Antibody substitutions against a VRR-NUC domain-containing protein from Fengtaivirus

The surface covered by the binder lay mostly toward the C-terminal end of the target, a VRR-NUC domain-containing protein from Fengtaivirus, and took in parts of helices, a short stretch of strand and the neighboring loops. The binder was an antibody Fv with a heavy and a light variable domain. Nothing was measured experimentally, so all structures and binding effects here are computational predictions.

Target sequence, possibly one domain of the protein: MKEYTDPNPLERDFQAWLIKYAKRRGWLAQKLVSQSANGWPDVLLLRAGRVILIEAKTPLGELSGNQRIRHREILAHGGEVYCFNHDDRVAVMRLLH

Starting design: VH: EVQLVESGGGLVQPGGSLRLSCAASGFTIYIRSLHWVRQAPGKGLEWVGWINLQIDFIDYADSVKGRFTISADTSKNTAYLQMNSLRAEDTAVYYCARLNYSAGYWGQGTLVTVSS VL: DIQMTQSPSSLSASVGDRVTITCRASQDVDYSLAWYQQKPGKAPKLLIYSSDYKASGVPSRFSGSGSGTDFTLTISSLQPEDFATYYCQQYYSLPYTFGQGTKVEIK

Modelled complex:
Amino acid sequence: MKEYTDPNPLERDFQAWLIKYAKRRGWLAQKLVSQSANGWPDVLLLRAGRVILIEAKTPLGELSGNQRIRHREILAHGGEVYCFNHDDRVAVMRLLH
Amino acid sequence: EVQLVESGGGLVQPGGSLRLSCAASGFTIYIRSLHWVRQAPGKGLEWVGWINLQIDFIDYADSVKGRFTISADTSKNTAYLQMNSLRAEDTAVYYCARLNYSAGYWGQGTLVTVSS
Amino acid sequence: DIQMTQSPSSLSASVGDRVTITCRASQDVDYSLAWYQQKPGKAPKLLIYSSDYKASGVPSRFSGSGSGTDFTLTISSLQPEDFATYYCQQYYSLPYTFGQGTKVEIK
């Protein structure tokens, strides 16, 4: 399978939008960059004791193998994790209200 | 390759019921919103409703609220549109779609005709 | 609900013409605006998203512009395969809503 060959700057813009929107709604928002652990979500959100991890892009609408493993681990420890991209603005706004 | 295939359309009398299916492949319906959109013959597009399984949320257009029910079976990677109390104005081709600004995937549509 | 109004409802044009279709939202939808092309008997096909980004495989003659409430789809040099109906759609808030459509016909 070819990698996505038409880079979509909106994936980068979506992550920026997500962080900005979350901050406006009172979330501590942190981009998780340069992580050594494969498959960890891109963004951490914290508000009033609620911690949400968000995978901010998935080029073909599926989690990678490593991402699936991490999502299962996070859920198994009672964590909250979602996979959103630039297509999910409405779902994000509803989740983070 | 992402595909959406609708089925279950047909002829039904007013007041009747019909269930449409949307079988998805190439992605997992749990991680993406699915929308139902309809188009009456010779008319424009009308959003019917959507389901987002990650946030466990379903919503409907006012024109169908209370009569139509959207559901999904993740084990079959399939969404459903249950249509009850059908009216003549529900006659349309029904599409399921990923209606998002980066990956607009639509099924071929399935025709529902509500007529005496 | 956010109402989307397209103009014109139909137009006639020749191959090679520049075609402009407008779409007005009743409320601010930021950049959350898509354009679709539909040919008879077919599902709609995404052309433009986020107001001015072309979908994969869409020819360079298609372009979009605008933000807020006023949006434009432009076909710079109309081709035989471009005779179709075009719809705008907002995805800023639910319910998602479509314009009434613009039919582009051969002159």

Residues are numbered sequentially along each chain, without an antibody numbering scheme. Binder residues are marked heavy or light, and all others belong to the target. Each step was made on the working design, the best so far, and compared with it.

With heavy G26E and heavy T28K installed in CDR-H1, step 1 gave a binder predicted to be inferior. The substitutions put opposite charges where there had been a flexible glycine and a small polar threonine. Neither this variant nor the starting design could be placed reliably on the target, so contacts offered no explanation. The starting design remained the working design.

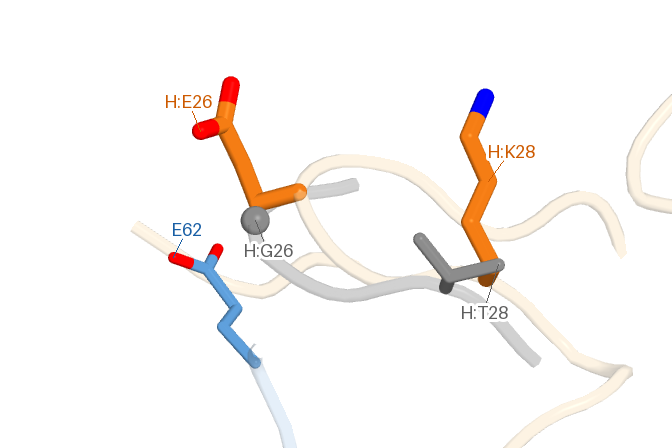
Heavy G26E and heavy T28K with target E62, with old side chains in gray, new ones in orange and target residues in blue. These views use one predicted model apiece and draw its polar contacts as dashes; the description keeps to bonds found in a majority of the models.

Step 2 combined heavy I55E in CDR-H2, heavy S102F in CDR-H3 and light Y53A in CDR-L2, and the modelled complex weakened. A hydrophobic side chain became acidic, a small polar one became aromatic, and a ring was cut back to a methyl group. The pose was still uncertain, and the loss could not be traced to any one change. All three were dropped.

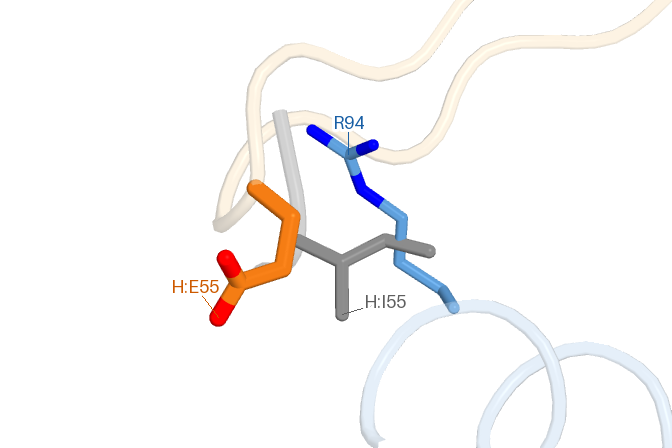
Heavy I55E and target R94, with the old binder laid onto the new pose.

Step 3 tried heavy I31Y alone, which improved predicted binding greatly. With isoleucine at this CDR-H1 position there had been no dependable pose, whereas the tyrosine settled against target L63 and C83. A long, flat ring can cover a nonpolar patch that a shorter branched side chain may not reach, and this probably helped anchor the antibody. The variant became the working design.

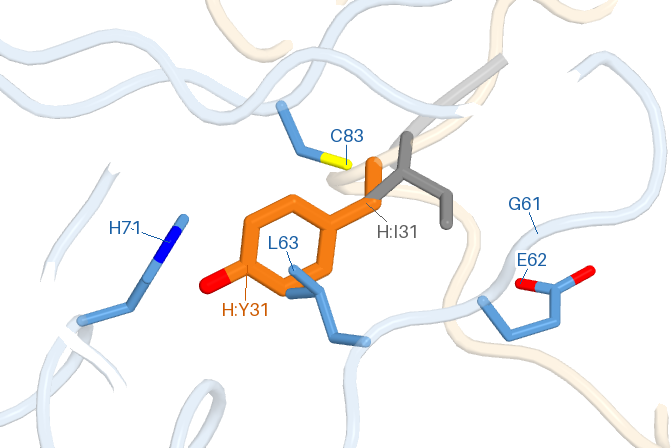
Heavy I31Y with target G61, E62, L63, H71 and C83.

With heavy Y101L and light Y31K in place, step 4 produced a binder predicted to be superior. In CDR-H3, the tyrosine had rested on target P59, H86 and D87. Leucine kept P59 and D87, along with the hydrogen bond from its backbone to D87, so an aromatic ring seemed unnecessary here. Light position 31, in CDR-L1, made no lasting contact before or after. These contacts did not account for the gain, and both substitutions were carried forward together.

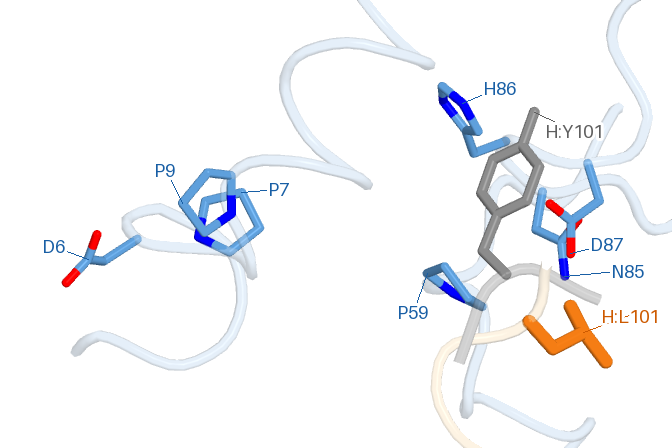
Heavy Y101L with target P59, N85, H86 and D87 among the surrounding residues.

Owing to heavy N52H, light Y91T and light Y96F, the computed complex strengthened in step 5. In CDR-H2, asparagine had only grazed target D88 and A91, while histidine lay against F84 and A91 and hydrogen-bonded to D88. A polar ring plausibly suited a spot where nonpolar surface borders a carboxylate. In CDR-L3, light F96 packed against target V90, where the tyrosine had made only glancing contact with D87 and V90, and light T91 preserved the backbone hydrogen bond to R89. Heavy N100 also gained packing on D87, while heavy W50 lost A91. The credit could not be divided, and all three substitutions entered the working design.

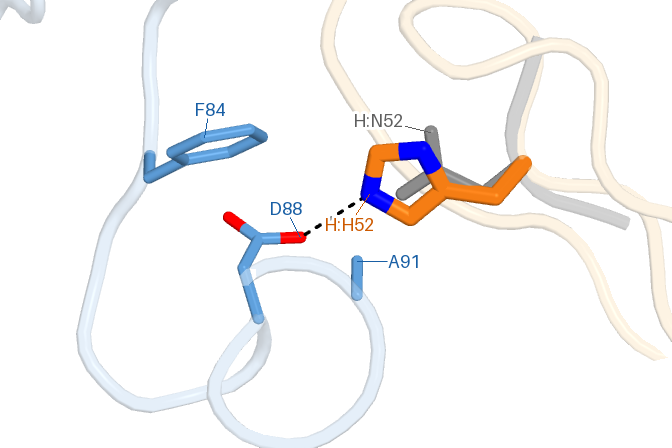
Heavy N52H with target F84, D88 and A91.

Step 6 considered heavy L101R and heavy A103G, which left predicted binding about the same. The leucine had by now come to rest on target H86 and D87. Arginine lay along P59 and H86 and kept the backbone hydrogen bond to D87, but formed no salt bridge with it. Heavy position 103 stayed clear of the target. Elsewhere, heavy R32 gained a hydrogen bond to the P59 backbone and light Y53 lost L10. The pair was not kept.

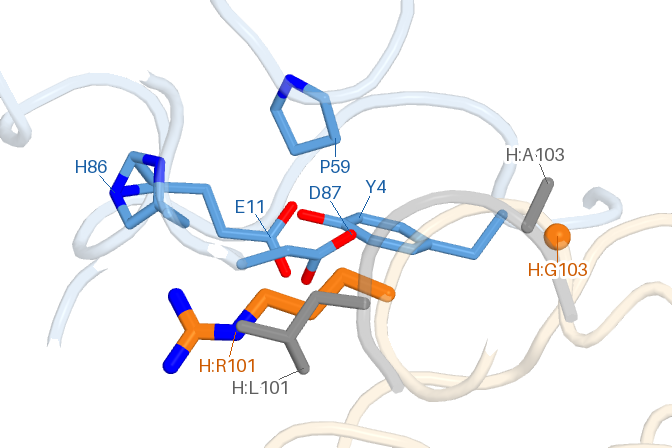
Heavy L101R and heavy A103G with target P59, H86 and D87 among nearby residues.

With light L94Y installed in step 7, the binder was predicted to be far inferior. Both side chains at this CDR-L3 position packed against target V90, so the contacts did not explain the size of the loss. A compact aliphatic group may simply have fitted beside the valine better than a rigid ring with a hydroxyl. Leucine was retained.

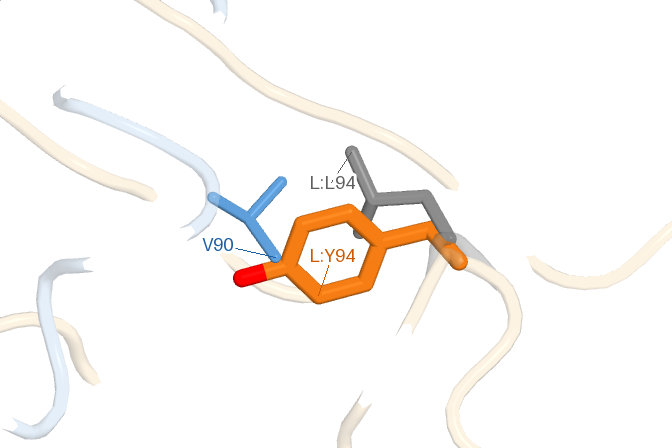
Light L94Y with target V90.

After heavy S33D, light S32W and light K54L in step 8, the modelled complex held about as before. Light W32 covered target H86 and R89, where serine had only brushed R89. Light L54, replacing a lysine with no stable contact, reached M1 and E3 and made a backbone-to-backbone hydrogen bond with K2, and light S63 also met M1. Heavy D33, however, put a negative charge near target D88, where serine had made no regular contact. Repulsion may have offset the added packing, or that packing may have been worth little. The working design was unchanged.

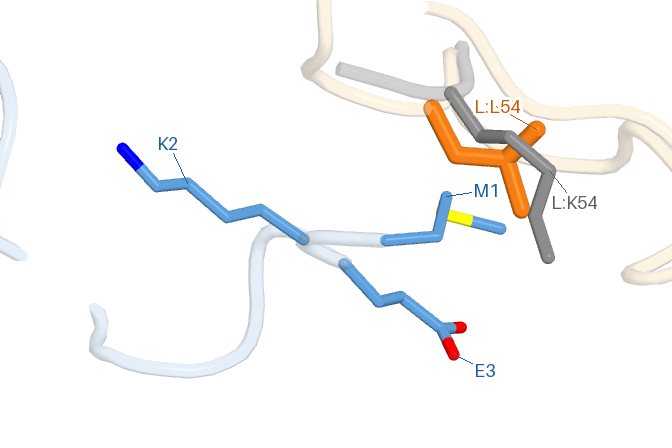
Light K54L with target M1, K2 and E3.

Step 9 tried heavy Y31R, light D52P and light Y53W, which worsened predicted binding. The arginine held on to target L63 but lost C83. In CDR-L2, proline touched Y4 where aspartate had been free, and tryptophan extended the tyrosine's contact with L10 to Y4 and P9. The pose moved, and heavy R32 lost its hydrogen bond to the G61 backbone, heavy Q54 its packing on C83, and heavy N100 its packing on D87. New contacts near the target's N-terminus apparently did not repay the heavy chain's losses, and the set was discarded.

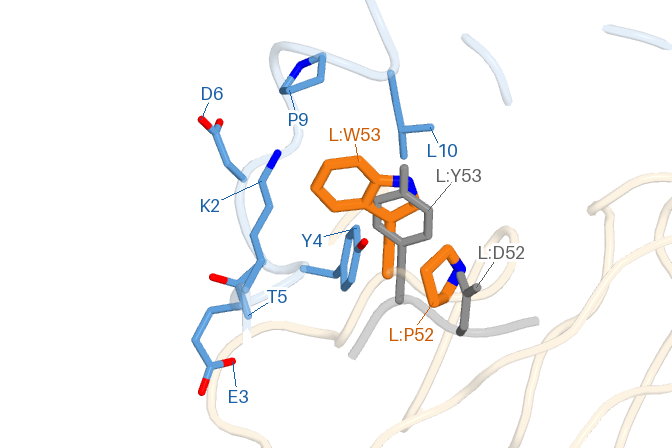
Light Y53W and light D52P with target Y4, P9, L10 and neighboring residues.

With heavy Q54E and light Y53P, step 10 yielded a binder predicted to be much poorer. In CDR-H2, glutamate kept the glutamine's packing on target Y82 and C83 and a hydrogen bond to the C83 backbone, while the proline lost L10. Holding a charge against the strand may have been costly, since a carboxylate gives up water less readily than an amide, or proline may have distorted CDR-L2. The step could not distinguish these possibilities, and neither substitution was kept.

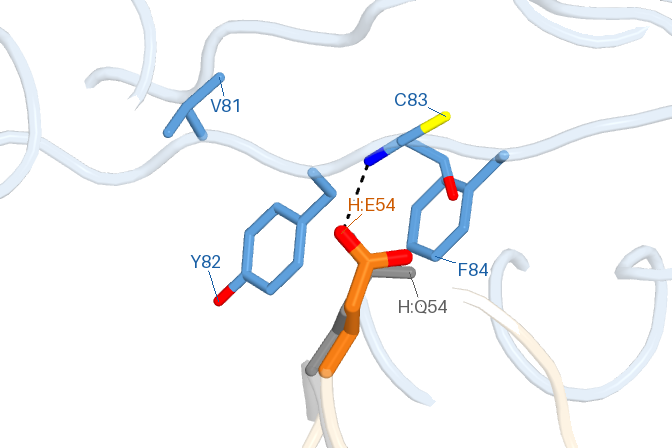
Heavy Q54E with target V81, Y82, C83 and F84.

Following light D52S, light Y53R and light K54L in step 11, the computed complex was about as strong as before. Arginine kept the tyrosine's packing on target L10 and added a salt bridge to D13, and the pose shifted. Light positions 52 and 54 had no persistent contact in either form, so the leucine's contacts from step 8 did not recur. An exposed salt bridge competes with water, which may be why no net gain appeared. The working design stood.

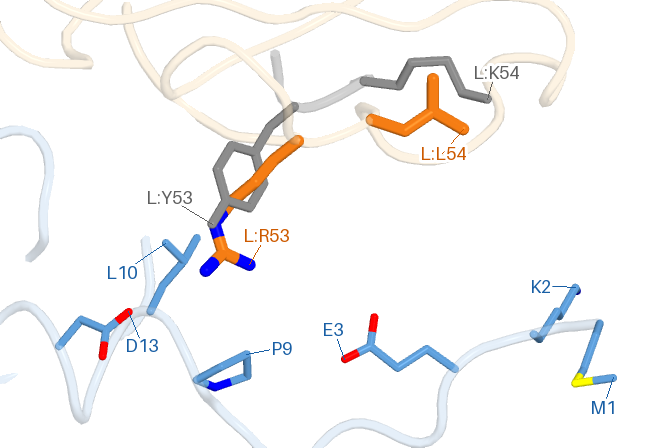
Light Y53R and light K54L with target L10, D13 and nearby N-terminal residues.

Step 12 considered heavy Y31F and light F96N, which reduced predicted binding. Phenylalanine kept the tyrosine's contacts with target L63 and C83 and added H71. Asparagine at light position 96 no longer reached V90, and heavy I55 lost L95. Thinner nonpolar packing on the target's last helix was a likely cause, though a cost from removing the tyrosine hydroxyl could not be excluded. Both were set aside.

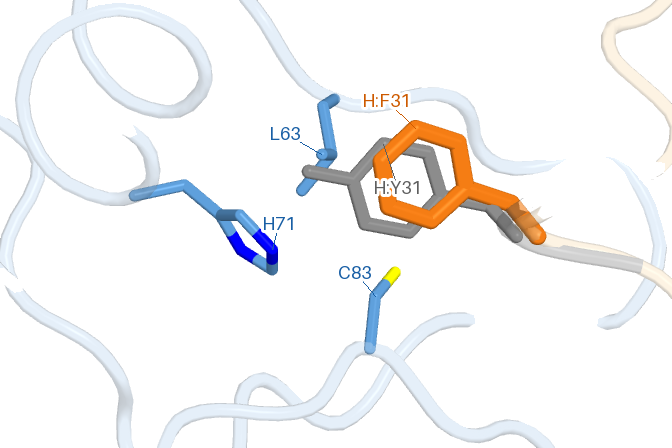
Heavy Y31F with target L63, H71 and C83.

With heavy R98S and light Y49Q installed, the step 13 binder was predicted to be inferior. The arginine, at the base of CDR-H3, had lightly touched target E62, and serine made no contact. In the light framework, glutamine kept the tyrosine's contact with L10 and added a hydrogen bond to H86. Heavy N100 gained N85 and light Y53 gained P9. The contacts did not explain the decline, although both original residues occupy positions that often support antibody loop shape. The pair was not adopted.

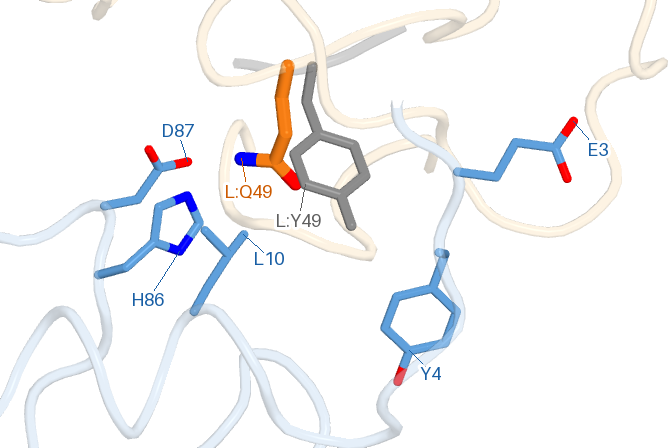
Light Y49Q with target E3, Y4, L10, H86 and D87.

With heavy L101F alone in step 14, the modelled complex kept roughly its strength. The ring added target P59 to the leucine's contacts with H86 and D87, while heavy N100 lost its packing on D87. The backbone hydrogen bond to D87 had now persisted with tyrosine, leucine, arginine and phenylalanine, suggesting that the main chain mattered more here than the choice of side chain. Leucine stayed.

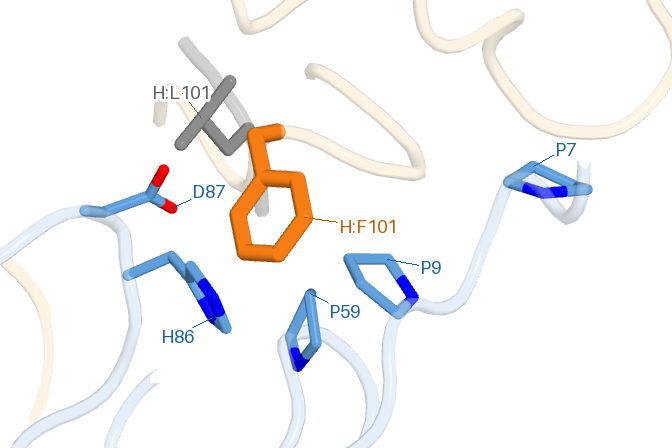
Heavy L101F with target P7, P9, P59, H86 and D87.

Step 15 tried light Y53V, which had little effect on predicted binding. Valine lost the tyrosine's contact with target L10, and the pose shifted. Heavy N100 exchanged packing on D87 for a hydrogen bond to the P59 backbone, and heavy S102 came against P59. The L10 contact at this position therefore seemed dispensable, making its loss an unlikely sole cause of the drop in step 10. Valine was not carried forward.

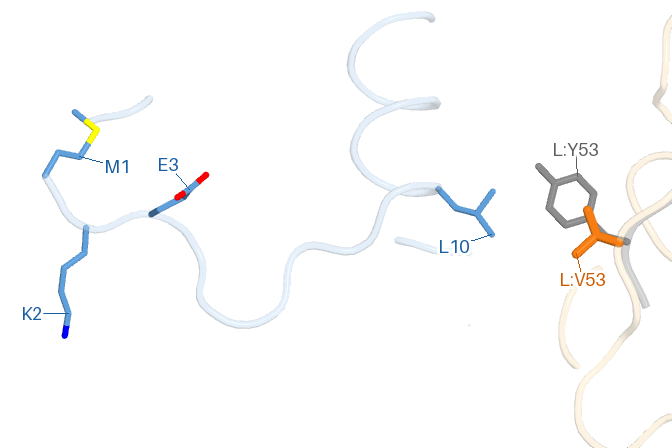
Light Y53V with target M1, K2, E3 and L10.

With light D52V installed, step 16 gave a binder predicted to be equivalent. Aspartate had made no sustained contact, and valine only skimmed target M1. A chain end is often mobile and probably offered little for a small hydrophobic group to grip. The working design kept aspartate.

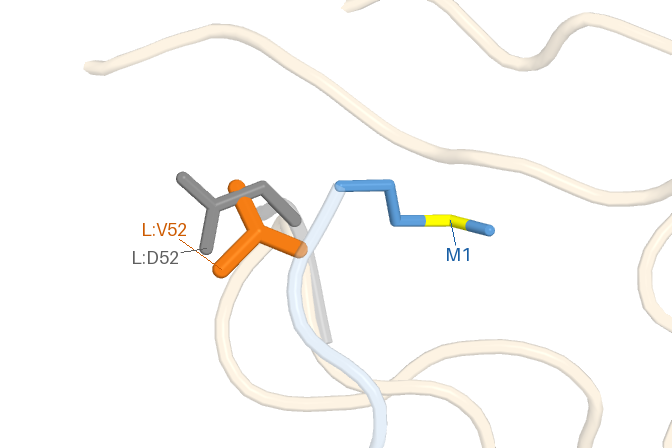
Light D52V with target M1.

Owing to heavy R32G and heavy F57Y, the computed complex weakened in step 17. In CDR-H1, the arginine had formed a salt bridge with target E62 and a hydrogen bond to the G61 backbone, and glycine made neither. In CDR-H2, tyrosine lay against R94 just as phenylalanine had. Losing the arginine's hold on the loop was the more likely cause, though it was not tested alone. Neither substitution was kept.

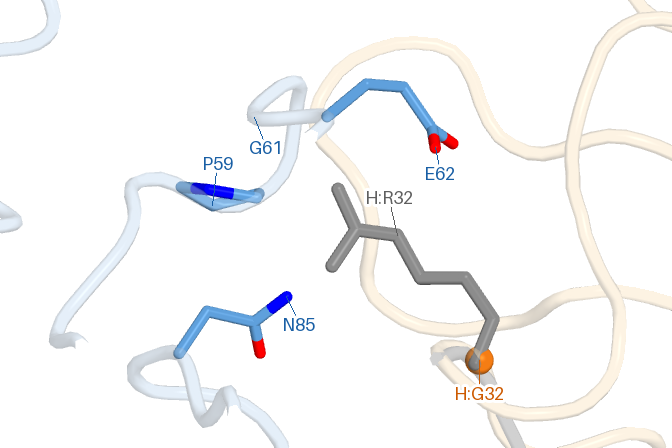
Heavy R32G with target P59, G61, E62 and N85.

The best design overall was the one from step 5, carrying heavy I31Y, N52H and Y101L and light Y31K, Y91T and Y96F. It was predicted to bind far better than the starting design, with an interface modelled at moderate confidence.

Final design: VH: EVQLVESGGGLVQPGGSLRLSCAASGFTIYYRSLHWVRQAPGKGLEWVGWIHLQIDFIDYADSVKGRFTISADTSKNTAYLQMNSLRAEDTAVYYCARLNLSAGYWGQGTLVTVSS VL: DIQMTQSPSSLSASVGDRVTITCRASQDVDKSLAWYQQKPGKAPKLLIYSSDYKASGVPSRFSGSGSGTDFTLTISSLQPEDFATYYCQQTYSLPFTFGQGTKVEIK

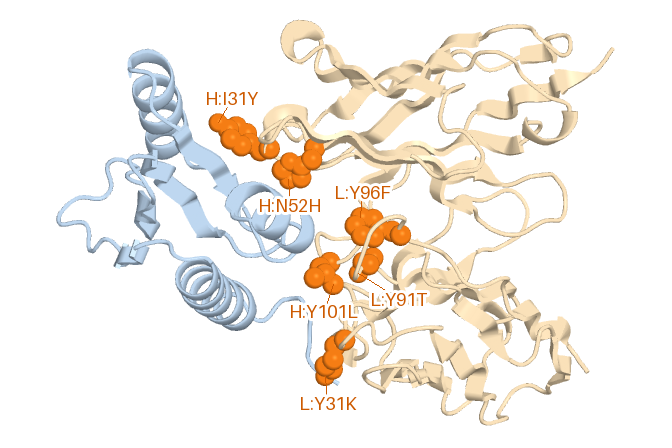
The whole final complex, with the target in pale blue, the binder in pale orange and side chains that differ from the start as orange spheres.

For this target, the predictions favored an aromatic ring at heavy position 31 over target L63 and C83, with tyrosine giving the only gain isolated to a single substitution. Beside it, they favored heavy R32 reaching target G61 and E62. In CDR-H2, the preferred design placed heavy H52 between F84, A91 and D88, neutral heavy Q54 along the strand at Y82 and C83, and hydrophobic heavy I55 and F57 against the last helix. Target V90 was covered by heavy W50 and light L94 and F96. Heavy N100, L101 and S102 hydrogen-bonded to target D87, and light T91 and Y92 to R89, largely through backbone atoms. Heavy position 101 accepted either leucine or phenylalanine.

The predictions most clearly disfavored tyrosine at light position 94. Evidence from combined substitutions also argued for caution with acidic side chains at heavy positions 33, 54 and 55, proline in CDR-L2, and removal of heavy R32, heavy R98, light Y49 or the rings at heavy 31 and light 96. Extra contacts with the target's N-terminal segment brought no predicted gain, so the models favored preserving the fit around target L63 and the stretch from Y82 to L95.